# Designing a minibinder for a Marimonas DUF1311 domain-containing protein

Target sequence: MTVKRVLTATVFCLGQATVPVLAGVDLTAAETCMAQQIASGQNPALCLDTAHADCLLSPADAPAVATLCFTEARKAWDAGIAAEMARIRDNAPEKIAAIAAIEVKYDLLTGLTQCDRMEELAKVASEEPADSIQRQKARCTASSAGLAYLRLRYRGSDIE

Starting binder sequence: SEPDKYERLKQLFKELQELEFIYGIGVRDGNPDPDDERELFELEEEVDELYEEIYEEYEEEND

The predicted pose of the binder on its target:
């Protein structure tokens, strides 16, 4: 008698235990990865490729598929940022929440500006096709939002 | 050549993002590392200079 319920609970059975990562990011896994990297003296920015693994595995001959995947990942990071900022506003002194808001806005604007610069240069100075450039841009913006989210979560870790 | 410079710029941009993240962690801990700040400033300058160099070379070749 094999009770599949036990397997589902024990192994967090596949997709069910797996967060709904249809086209988004597993924010919990990204945070766990960040905590592990910091604890071992590594750079948490390495966690972005893990978080974007499904997007990175998209077929090279269909860049639009990856572009959509990264666009959805960007939305997940943005939602994570919004949720963490709401938590910080609810649980931290007003001045601390204001600083966190400034920091995350700066992280986003800085990263997105560089993504725009790299896109412009790719259009004029590379041999990459337009849809490959769009894929690079979508990955860049998703990564920028991911970094902003992770740093905000790090800031928020001091707030009980 | 231009392709080598473009690939170099992509590598520098990756390094810049990684350094910005680590420096930002130090800042948020209340312990900004001045060596990281100097390296960040120097890397930002290198990125900007290489970007402008590539762009100017393209402009000269196409005008």
């Amino acid at each position: 008698m094999t009770v599949k319920r036990v397997l589902t609970a024990t192994v967090f059975c596949l997709g069910q235990a797996t967060v709904p990562v249809l086209a988004g990011v597993d924010l919990t896994a990204a945070e766990t990865c960040m905590a592990q990297q910091i604890a071992s003296g590594q750079n948490p920015a390495l966690c972005l490729d893990t978080a974007h693994a499904d997007c990175l595995l998209s077929p090279a001959d269909a860049p639009a598929v990856a572009t959509l995947c990264f666009t959805e990942a960007r939305k997940a990071w943005d939602a994570g940022i919004a949720a963490e900022m709401a938590r910080i506003r609810d649980n931290a002194p007003e001045k601390i929440a204001a600083i966190a808001a400034i920091e995350v806005k700066y992280d986003l604007l800085t990263g997105l500006t560089q993504c725009d610069r790299m896109e412009e240069l790719a259009k004029v100075a590379s041999e990459e096709p337009a849809d490959s450039i769009q894929r690079q841009k979508a990955r860049c913006t998703a990564s920028s939002a991911g970094l902003a989210y992770l740093r905000l979560r790090y800031r928020g870790s001091d707030i009980e | 050549s231009e392709p080598d410079k473009y690939e170099r710029l992509k590598q520098l941009f990756k390094e810049l993002q990684e350094l910005e993240f680590i420096y930002g962690i130090g800042v948020r801990d209340g312990n900004p590392d001045p060596d990281d700040e100097r390296e960040l400033f120097e890397l930002e300058e290198e990125v900007d200079e290489l970007y402008e160099e590539i762009y100017e070379e393209y402009e000269e070749e196409n005008d």

Every structure and effect described here comes from computational prediction, not measurement.

## Binder helix 1 and the target surface around Pro44

Is predicted binding up, down or flat after p.Ile22Asn and p.Tyr51Ser in the starting binder?

Result: Flat, so the starting design remains the reference, the best design so far, on which each new variant is built and against which it is judged. In binder helix 1, Ile22 rests against target Asn43, while in helix 2, Tyr51 lies against target Arg117 and Leu121. Their polar replacements only graze these residues. New contacts from binder Glu2 and Tyr6 to target Ala125, and from binder Leu9 to target Leu121, may offset the loss.

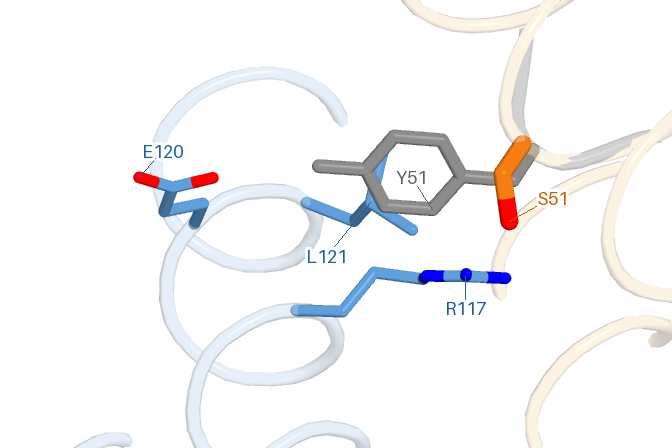
The p.Tyr51Ser edit, with the old side chain in gray, the new one in orange, and target Arg117, Glu120 and Leu121 in blue. Dashes in these pictures mark polar contacts in a single prediction; the discussion ignores those that don't recur across predictions.

What is the expected binding outcome of p.Ile22Trp?

Result: Probably improved binding, and this variant becomes the reference. Where isoleucine meets only target Asn43, tryptophan spreads across the target loop from Gly41 to Pro44. Its broad ring plausibly helps in this design by covering more of the loop, although wider coverage need not always mean a gain.

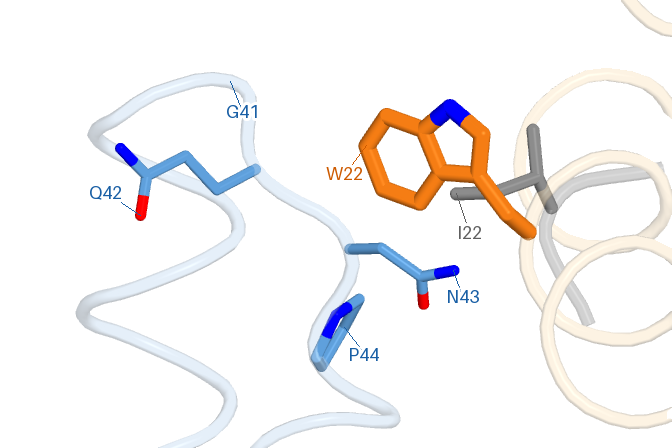
The p.Ile22Trp edit beside target Gly41, Gln42, Asn43 and Pro44.

True or false: compared with the reference, combining p.Trp22Ile, p.Arg28Trp and p.Asp29Ile changes predicted binding very little.

Result: False; predicted binding deteriorates sharply, and the edits are dropped. In the reference, binder Trp22 covers the target loop, binder Arg28 lies against the like-charged target Arg155, and binder Asp29 hydrogen-bonds to target Tyr154. The variant cannot be placed reliably on the target, so its contacts are unknown. It undoes the previous gain and removes a hydrogen-bonding side chain, but the blame cannot be divided among the edits.

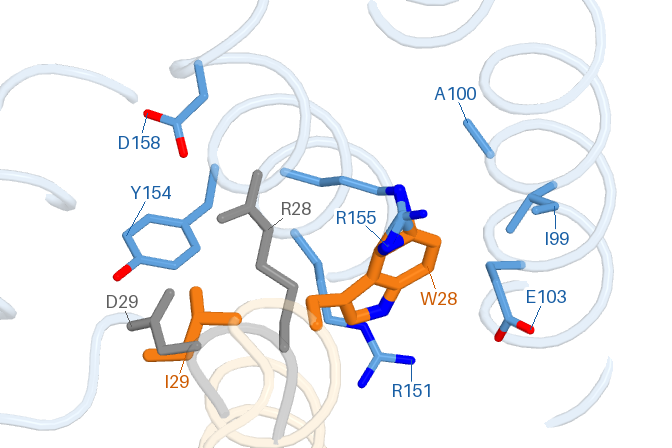
The p.Arg28Trp and p.Asp29Ile edits near target residues including Arg151, Tyr154, Arg155 and Asp158.

Is a variant with p.Phe13Asn and p.Phe21Asp predicted to bind less well than the reference?

Result: Yes, much weaker binding is predicted, and the reference stands. Binder Phe13 normally touches target Gln114 and Met118, and binder Phe21 nestles among target Pro44, Leu147, Leu150 and Arg151. No dependable model of the new complex emerges. Small polar groups probably suit these largely nonpolar surfaces poorly, and burying the charge of aspartate would be costly, though neither edit is tested alone.

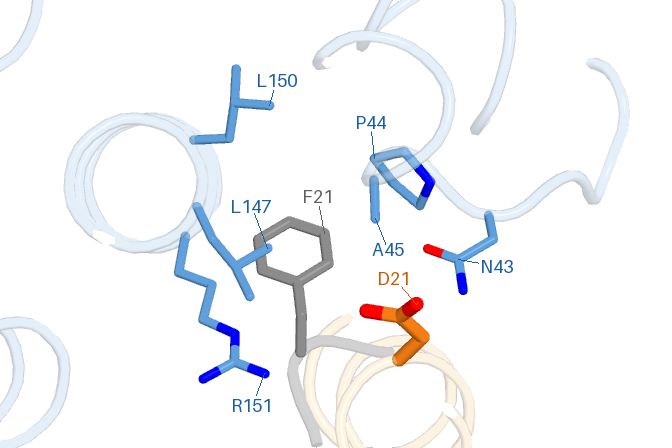
The p.Phe21Asp edit among target residues including Pro44, Leu147, Leu150 and Arg151.

Do p.Lys10Val and p.Phe21Trp together reduce the binder's predicted affinity?

Result: Yes, they reduce it, and neither is kept. Binder Lys10 contacts target Met118 and Gln136 in the reference, but the variant's binding geometry is uncertain. Tryptophan may be too bulky for the site that binder Phe21 fills. Alternatively, valine, which is short and a poorer helix former, may serve badly at position 10.

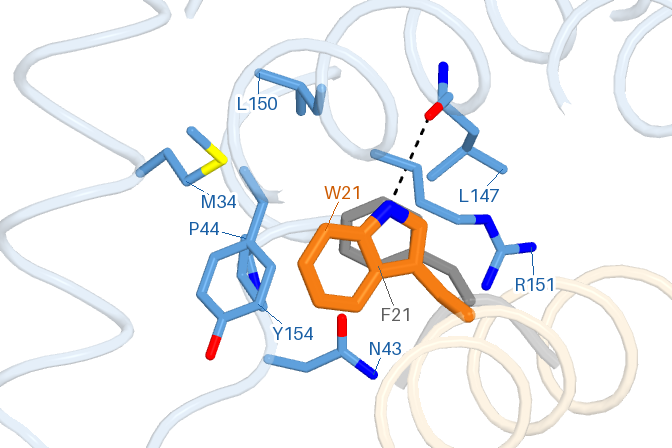
The p.Phe21Trp edit among target residues including Met34, Pro44, Leu147, Leu150 and Tyr154.

## Along the length of binder helix 1

Is the predicted effect of p.Glu2Leu with p.Arg28Tyr on affinity positive, negative or null?

Result: Positive, and both edits enter the reference. Binder Arg28 holds a positive charge close to target Arg155. The neutral Tyr28 instead lies against target Tyr154 and Arg155, hydrogen-bonding to the Arg155 backbone and to target Asp158.

At the other end of the helix, binder Leu2 reaches target Ala125, whereas Glu2 has no stable partner. Binder Pro3 picks up target Glu127, and binder Tyr6 gains a contact with target Ala125 as binder Tyr58 loses one. Relief of repulsion and added packing could both contribute.

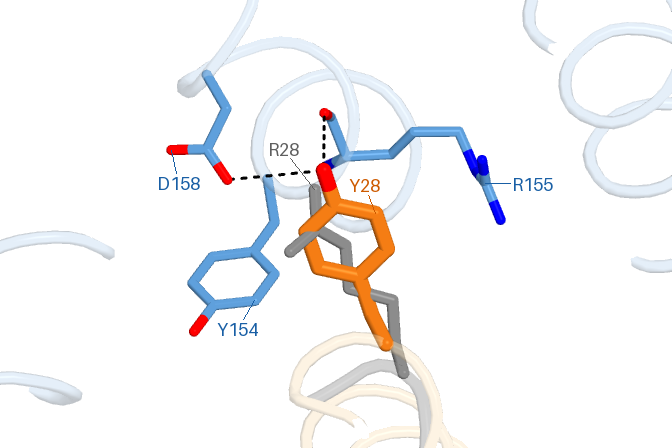
The p.Arg28Tyr edit beside target Tyr154, Arg155 and Asp158.

Does modelled binding go up, go down or stay flat after p.Tyr6Phe, p.Phe13Tyr and p.Gly26Lys?

Result: Up, and all three are carried forward. Binder Phe6 keeps the packing of Tyr6 against target Met118, Leu121, Ala122, Ala125 and Ser126, but gives up a hydrogen bond to target Gln136. Binder Tyr13 retains target Gln114 and loses Met118, while position 26 has no lasting contact before or after. Binder Phe21 adds target Ala45. These contacts do not readily explain the gain; replacing a flexible glycine may steady the helix.

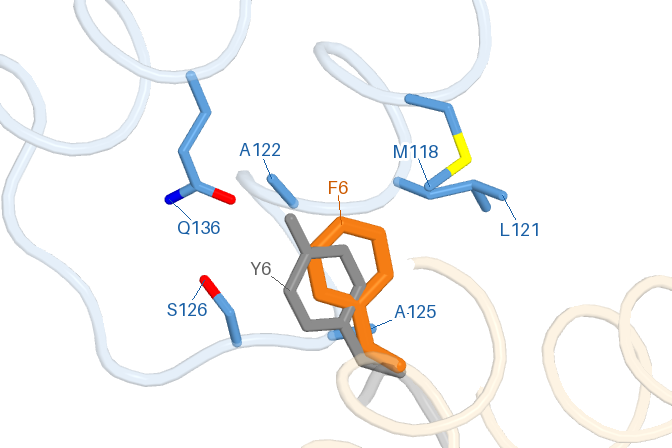
The p.Tyr6Phe edit with target Met118, Leu121, Ala122, Ala125, Ser126 and Gln136.

What binding outcome is expected from p.Lys10Tyr, p.Glu18Asp and p.Ile25Leu?

Result: Probably improved binding, making this variant the reference. Binder Tyr10 still meets target Met118 and Gln136, though without the lysine's salt bridge to target Glu128 or its hydrogen bond to Gln136. Binder Asp18 preserves a backbone hydrogen bond with target Asn43 and contact with Ala45. Binder Leu25 keeps target Tyr154 and also reaches Pro44.

Elsewhere, binder Tyr13, Ile54 and Tyr58 gain contacts, while Leu2, Pro3 and Phe6 shed some. Better nonpolar packing may outweigh the lost polar bonds, but no single edit can be credited.

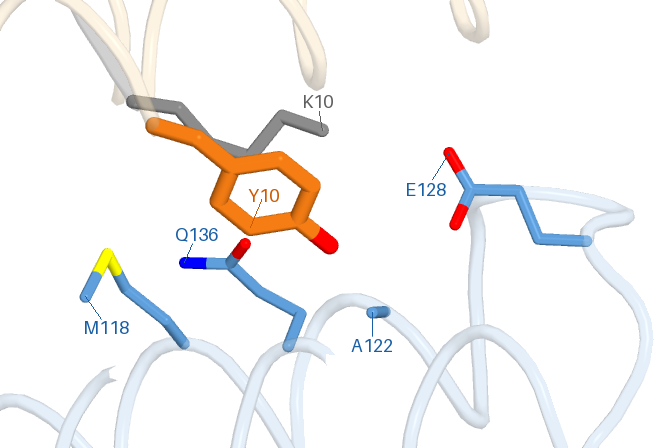
The p.Lys10Tyr edit near target Met118, Ala122, Glu128 and Gln136.

True or false: p.Tyr10Leu, p.Asp48Glu and p.Tyr51Ile leave predicted binding close to that of the reference.

Result: False; predicted binding falls steeply, and the variant is discarded. It removes the rings of binder Tyr10, on target Met118 and Gln136, and binder Tyr51, on target Arg117 and Leu121. Binder Asp48 has no consistent partner in the reference. With no trustworthy structure for the variant, the cause is unclear. The earlier tolerance of serine at position 51 casts some suspicion on the loss of Tyr10, although that comparison involves a different background.

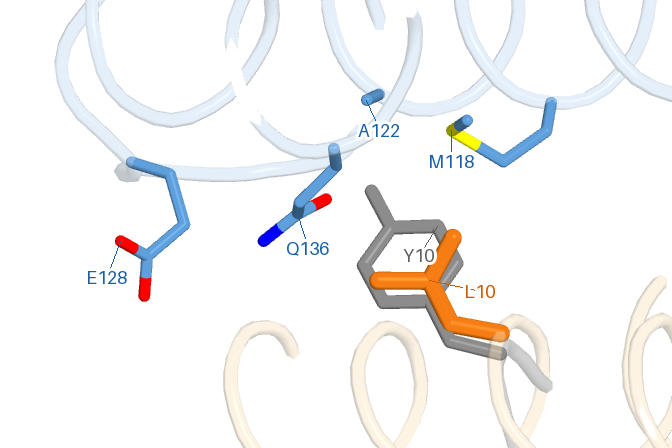
The p.Tyr10Leu edit near target Met118, Ala122, Glu128 and Gln136.

Compared with the reference, is weaker binding expected from p.Leu2Ser with p.Gln17Tyr?

Result: Yes, far weaker binding is expected, so neither edit is retained. Binder Leu2 only brushes target Ala125, whereas binder Gln17 hydrogen-bonds to target Ser144 and leans on Leu147. A bulky ring at this central position seems the likelier problem, but the modelled complex is too uncertain to show it.

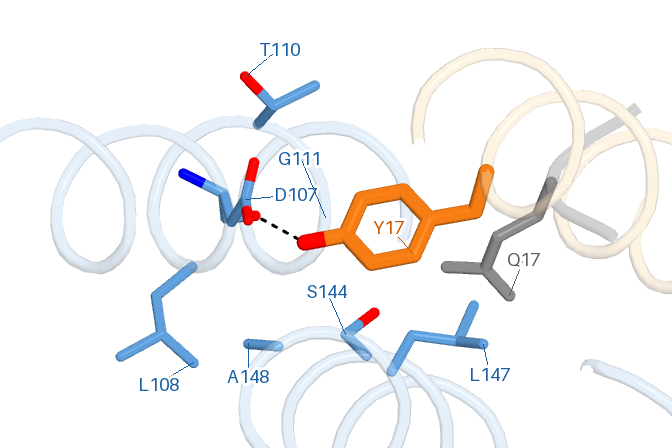
The p.Gln17Tyr edit among target residues including Gly111, Ser144 and Leu147.

## Binder helix 2 and the target loops

Does p.Glu39Lys reduce the binder's computed affinity?

Result: No, it leaves it about as it is, and the reference is unchanged. Neither side chain at this helix 2 position engages the target consistently, which probably explains why reversing the charge matters so little.

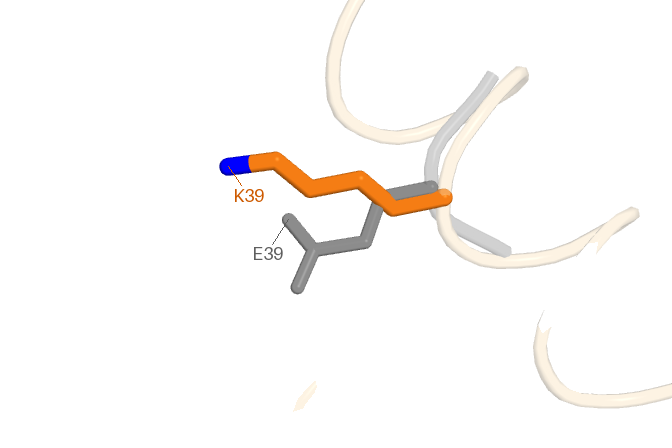
The p.Glu39Lys edit, with no target residue close enough to be drawn.

Is the effect of p.Trp22Leu on predicted affinity positive, negative or null?

Result: Essentially null, and Trp22 stays. Leucine keeps target Asn43 but lets go of Gly41, Gln42 and Pro44. Isoleucine has the same narrow footprint, yet is predicted to do worse than tryptophan in the starting design, so coverage alone cannot explain both results. Leucine may suit the helix better, or the edits adopted since may make the loop contacts less important.

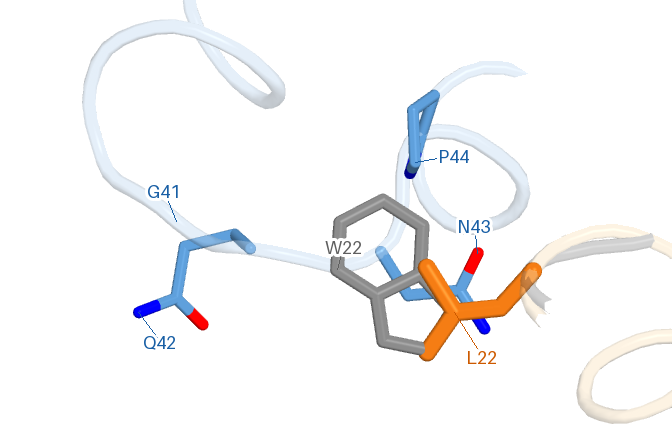
The p.Trp22Leu edit beside target Gly41, Gln42, Asn43 and Pro44.

Up, down or flat: where does predicted binding go after p.Pro3Lys and p.Tyr51Asp?

Result: Down, and the edits are set aside. Binder Pro3 scarcely reaches target Ser126, while Lys3 forms a salt bridge with target Glu128. Binder Asp51 forms another with target Arg117, replacing the tyrosine's packing on Arg117 and Leu121. However, binder Ile54 also loses target Leu121, and binder Glu7 and Lys14 come near like charges on target Glu128 and Arg139, respectively. The new salt bridges apparently fail to repay the lost packing and added repulsion.

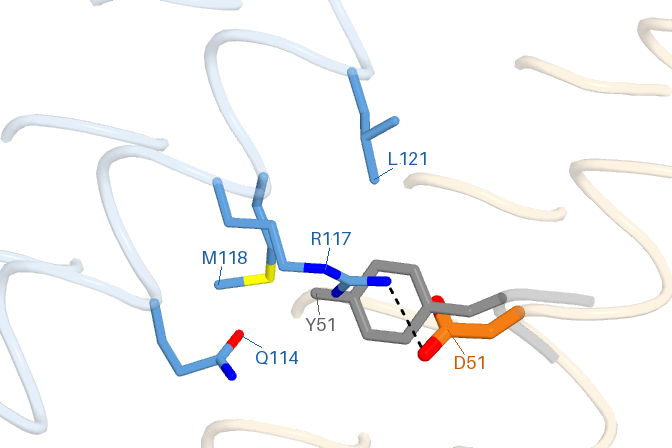
The p.Tyr51Asp edit with target Gln114, Arg117, Met118 and Leu121.

## The target helices bearing Leu121 and Tyr154

What is the expected binding outcome of p.Glu20Lys with p.Tyr28Glu?

Result: Probably unchanged binding, so the reference holds. Binder position 20 trades a glancing contact with target Arg151 for equally faint ones with Thr110 and Gln114. Binder Glu28 stays against target Tyr154 and Arg155, exchanging the tyrosine's hydrogen bond to the Arg155 backbone for salt bridges with Arg151 and Arg155. Binder Leu25 also gains target Arg151. Repulsion between Glu28 and nearby target Glu103 may help cancel these benefits.

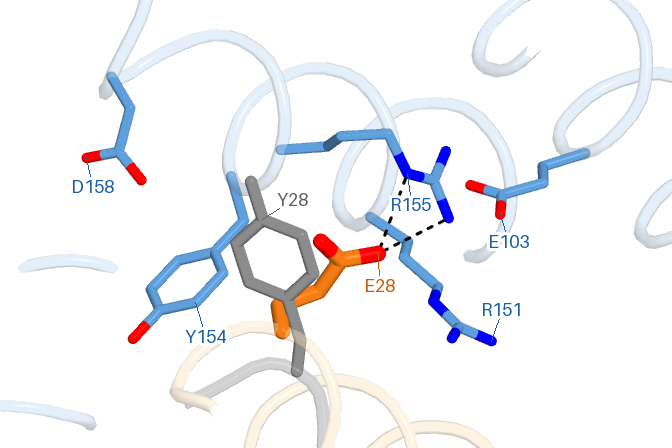
The p.Tyr28Glu edit among target Glu103, Arg151, Tyr154, Arg155 and Asp158.

True or false: compared with the reference, p.Tyr55Phe changes modelled binding very little.

Result: True, and the edit is not adopted. Either ring rests on target Leu121, suggesting that the hydroxyl contributes little. Binder Ile54 loses its own contact with Leu121 at no evident cost.

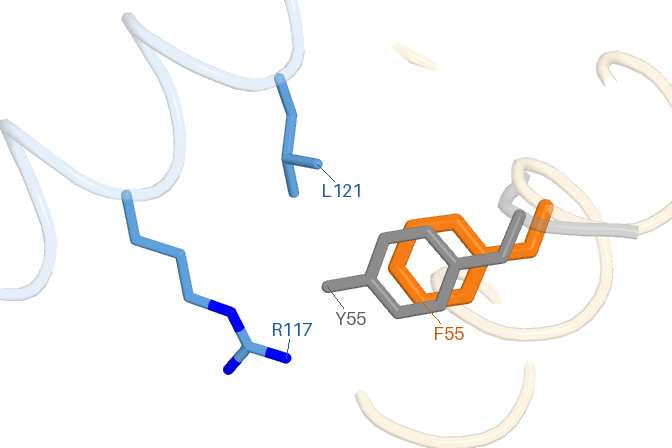
The p.Tyr55Phe edit beside target Arg117 and Leu121.

Should a variant with p.Gly24Ala, p.Asp29Glu and p.Tyr58Arg be expected to bind less well than the reference?

Result: No, comparable binding is predicted, and the reference stays. Binder Ala24 settles against target Arg151, which glycine hardly reaches. Binder Glu29 keeps the hydrogen bond to target Tyr154 but not the packing. Binder Arg58 retains target Ala125 and swaps packing on target Val124 for a hydrogen bond to its backbone. Binder Tyr28 also gains hydrogen bonds to target Glu103 and Arg151. The gains and losses seem to balance.

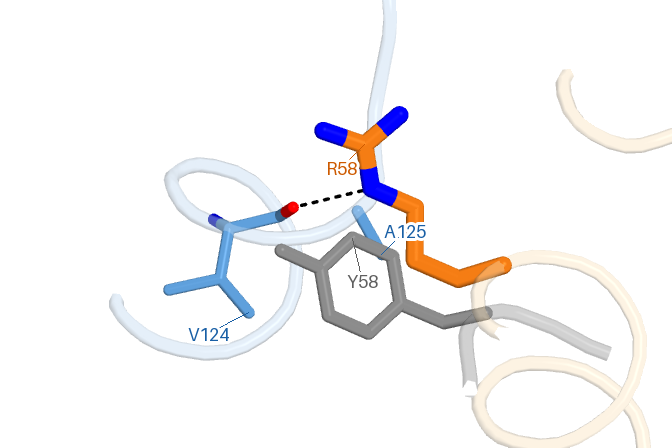
The p.Tyr58Arg edit beside target Val124 and Ala125.

Do p.Leu9Val, p.Gln17Tyr and p.Ile54Val reduce predicted affinity?

Result: Yes, they reduce it, and none is kept. Binder Val9 holds target Met118 and adds Leu121, which binder position 54 touches before and after. Binder Tyr17 preserves the hydrogen bond to target Ser144 and contact with Leu147, and also presses on Gly111 and Ser144.

These local contacts do not explain the decline. Further away, binder Leu2 and Pro3 regain contacts and Tyr58 loses one, while binder Lys14 gives up a salt bridge with target Asp49 and approaches the positive target Arg139. Both variants containing Tyr17 fare worse, so the ring may shift the helix unfavorably, but it is never tested alone.

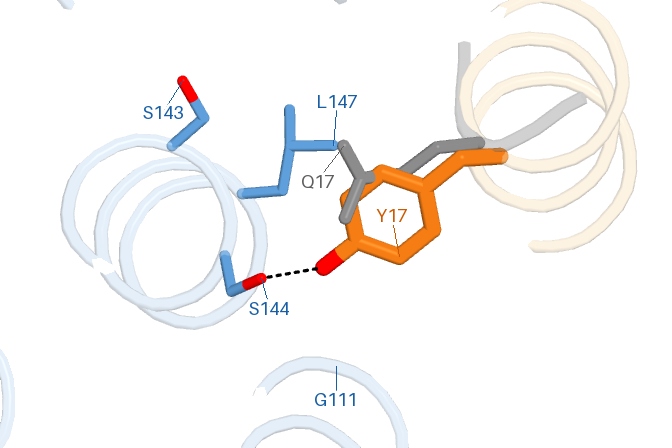
The p.Gln17Tyr edit with target Gly111, Ser143, Ser144 and Leu147.

## The whole interface

The best design overall is predicted to bind far better than the start. It carries p.Glu2Leu, p.Tyr6Phe, p.Lys10Tyr, p.Phe13Tyr, p.Glu18Asp, p.Ile22Trp, p.Ile25Leu, p.Gly26Lys and p.Arg28Tyr, and its interface is modelled with confidence.

Final binder sequence: SLPDKFERLYQLYKELQDLEFWYGLKVYDGNPDPDDERELFELEEEVDELYEEIYEEYEEEND

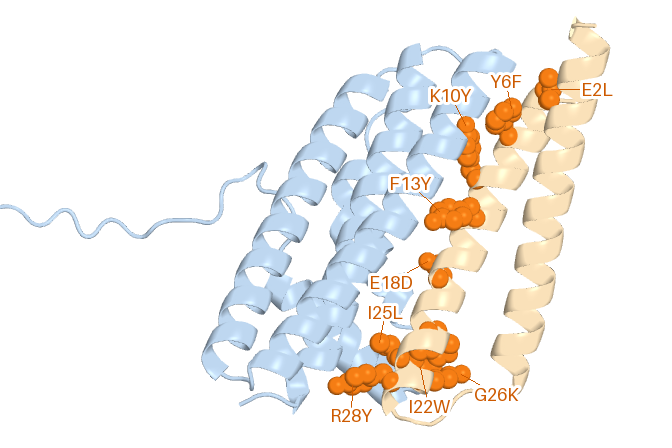
The final complex, with the target in pale blue, the binder in pale orange and side chains that differ from the start as orange spheres.

The predictions favor a long aromatic and nonpolar face on binder helix 1. Phe6, Leu9, Tyr10 and Tyr13 cover the target surface around Met118 and Leu121, supported by binder Tyr51, Ile54, Tyr55 and Tyr58 from helix 2. Further along, the favored binder residues are Phe21 between target Pro44 and Leu147, tryptophan or leucine at position 22 by target Asn43, and Leu25 against target Tyr154.

Among polar contacts, the predictions favor binder Gln17 at target Ser144, binder Lys14 near target Asp49, and a hydrogen-bonding aspartate or glutamate at binder position 29. At position 28, beside target Arg155, variants with tyrosine or glutamate fare similarly, and both avoid the like-charge pairing of arginine.

The warnings all come from combined edits and so are tentative. The predictions disfavor stripping the rings from binder positions 10, 13 and 21, enlarging residues 17 or 21, and trading packing on target Leu121 for salt bridges.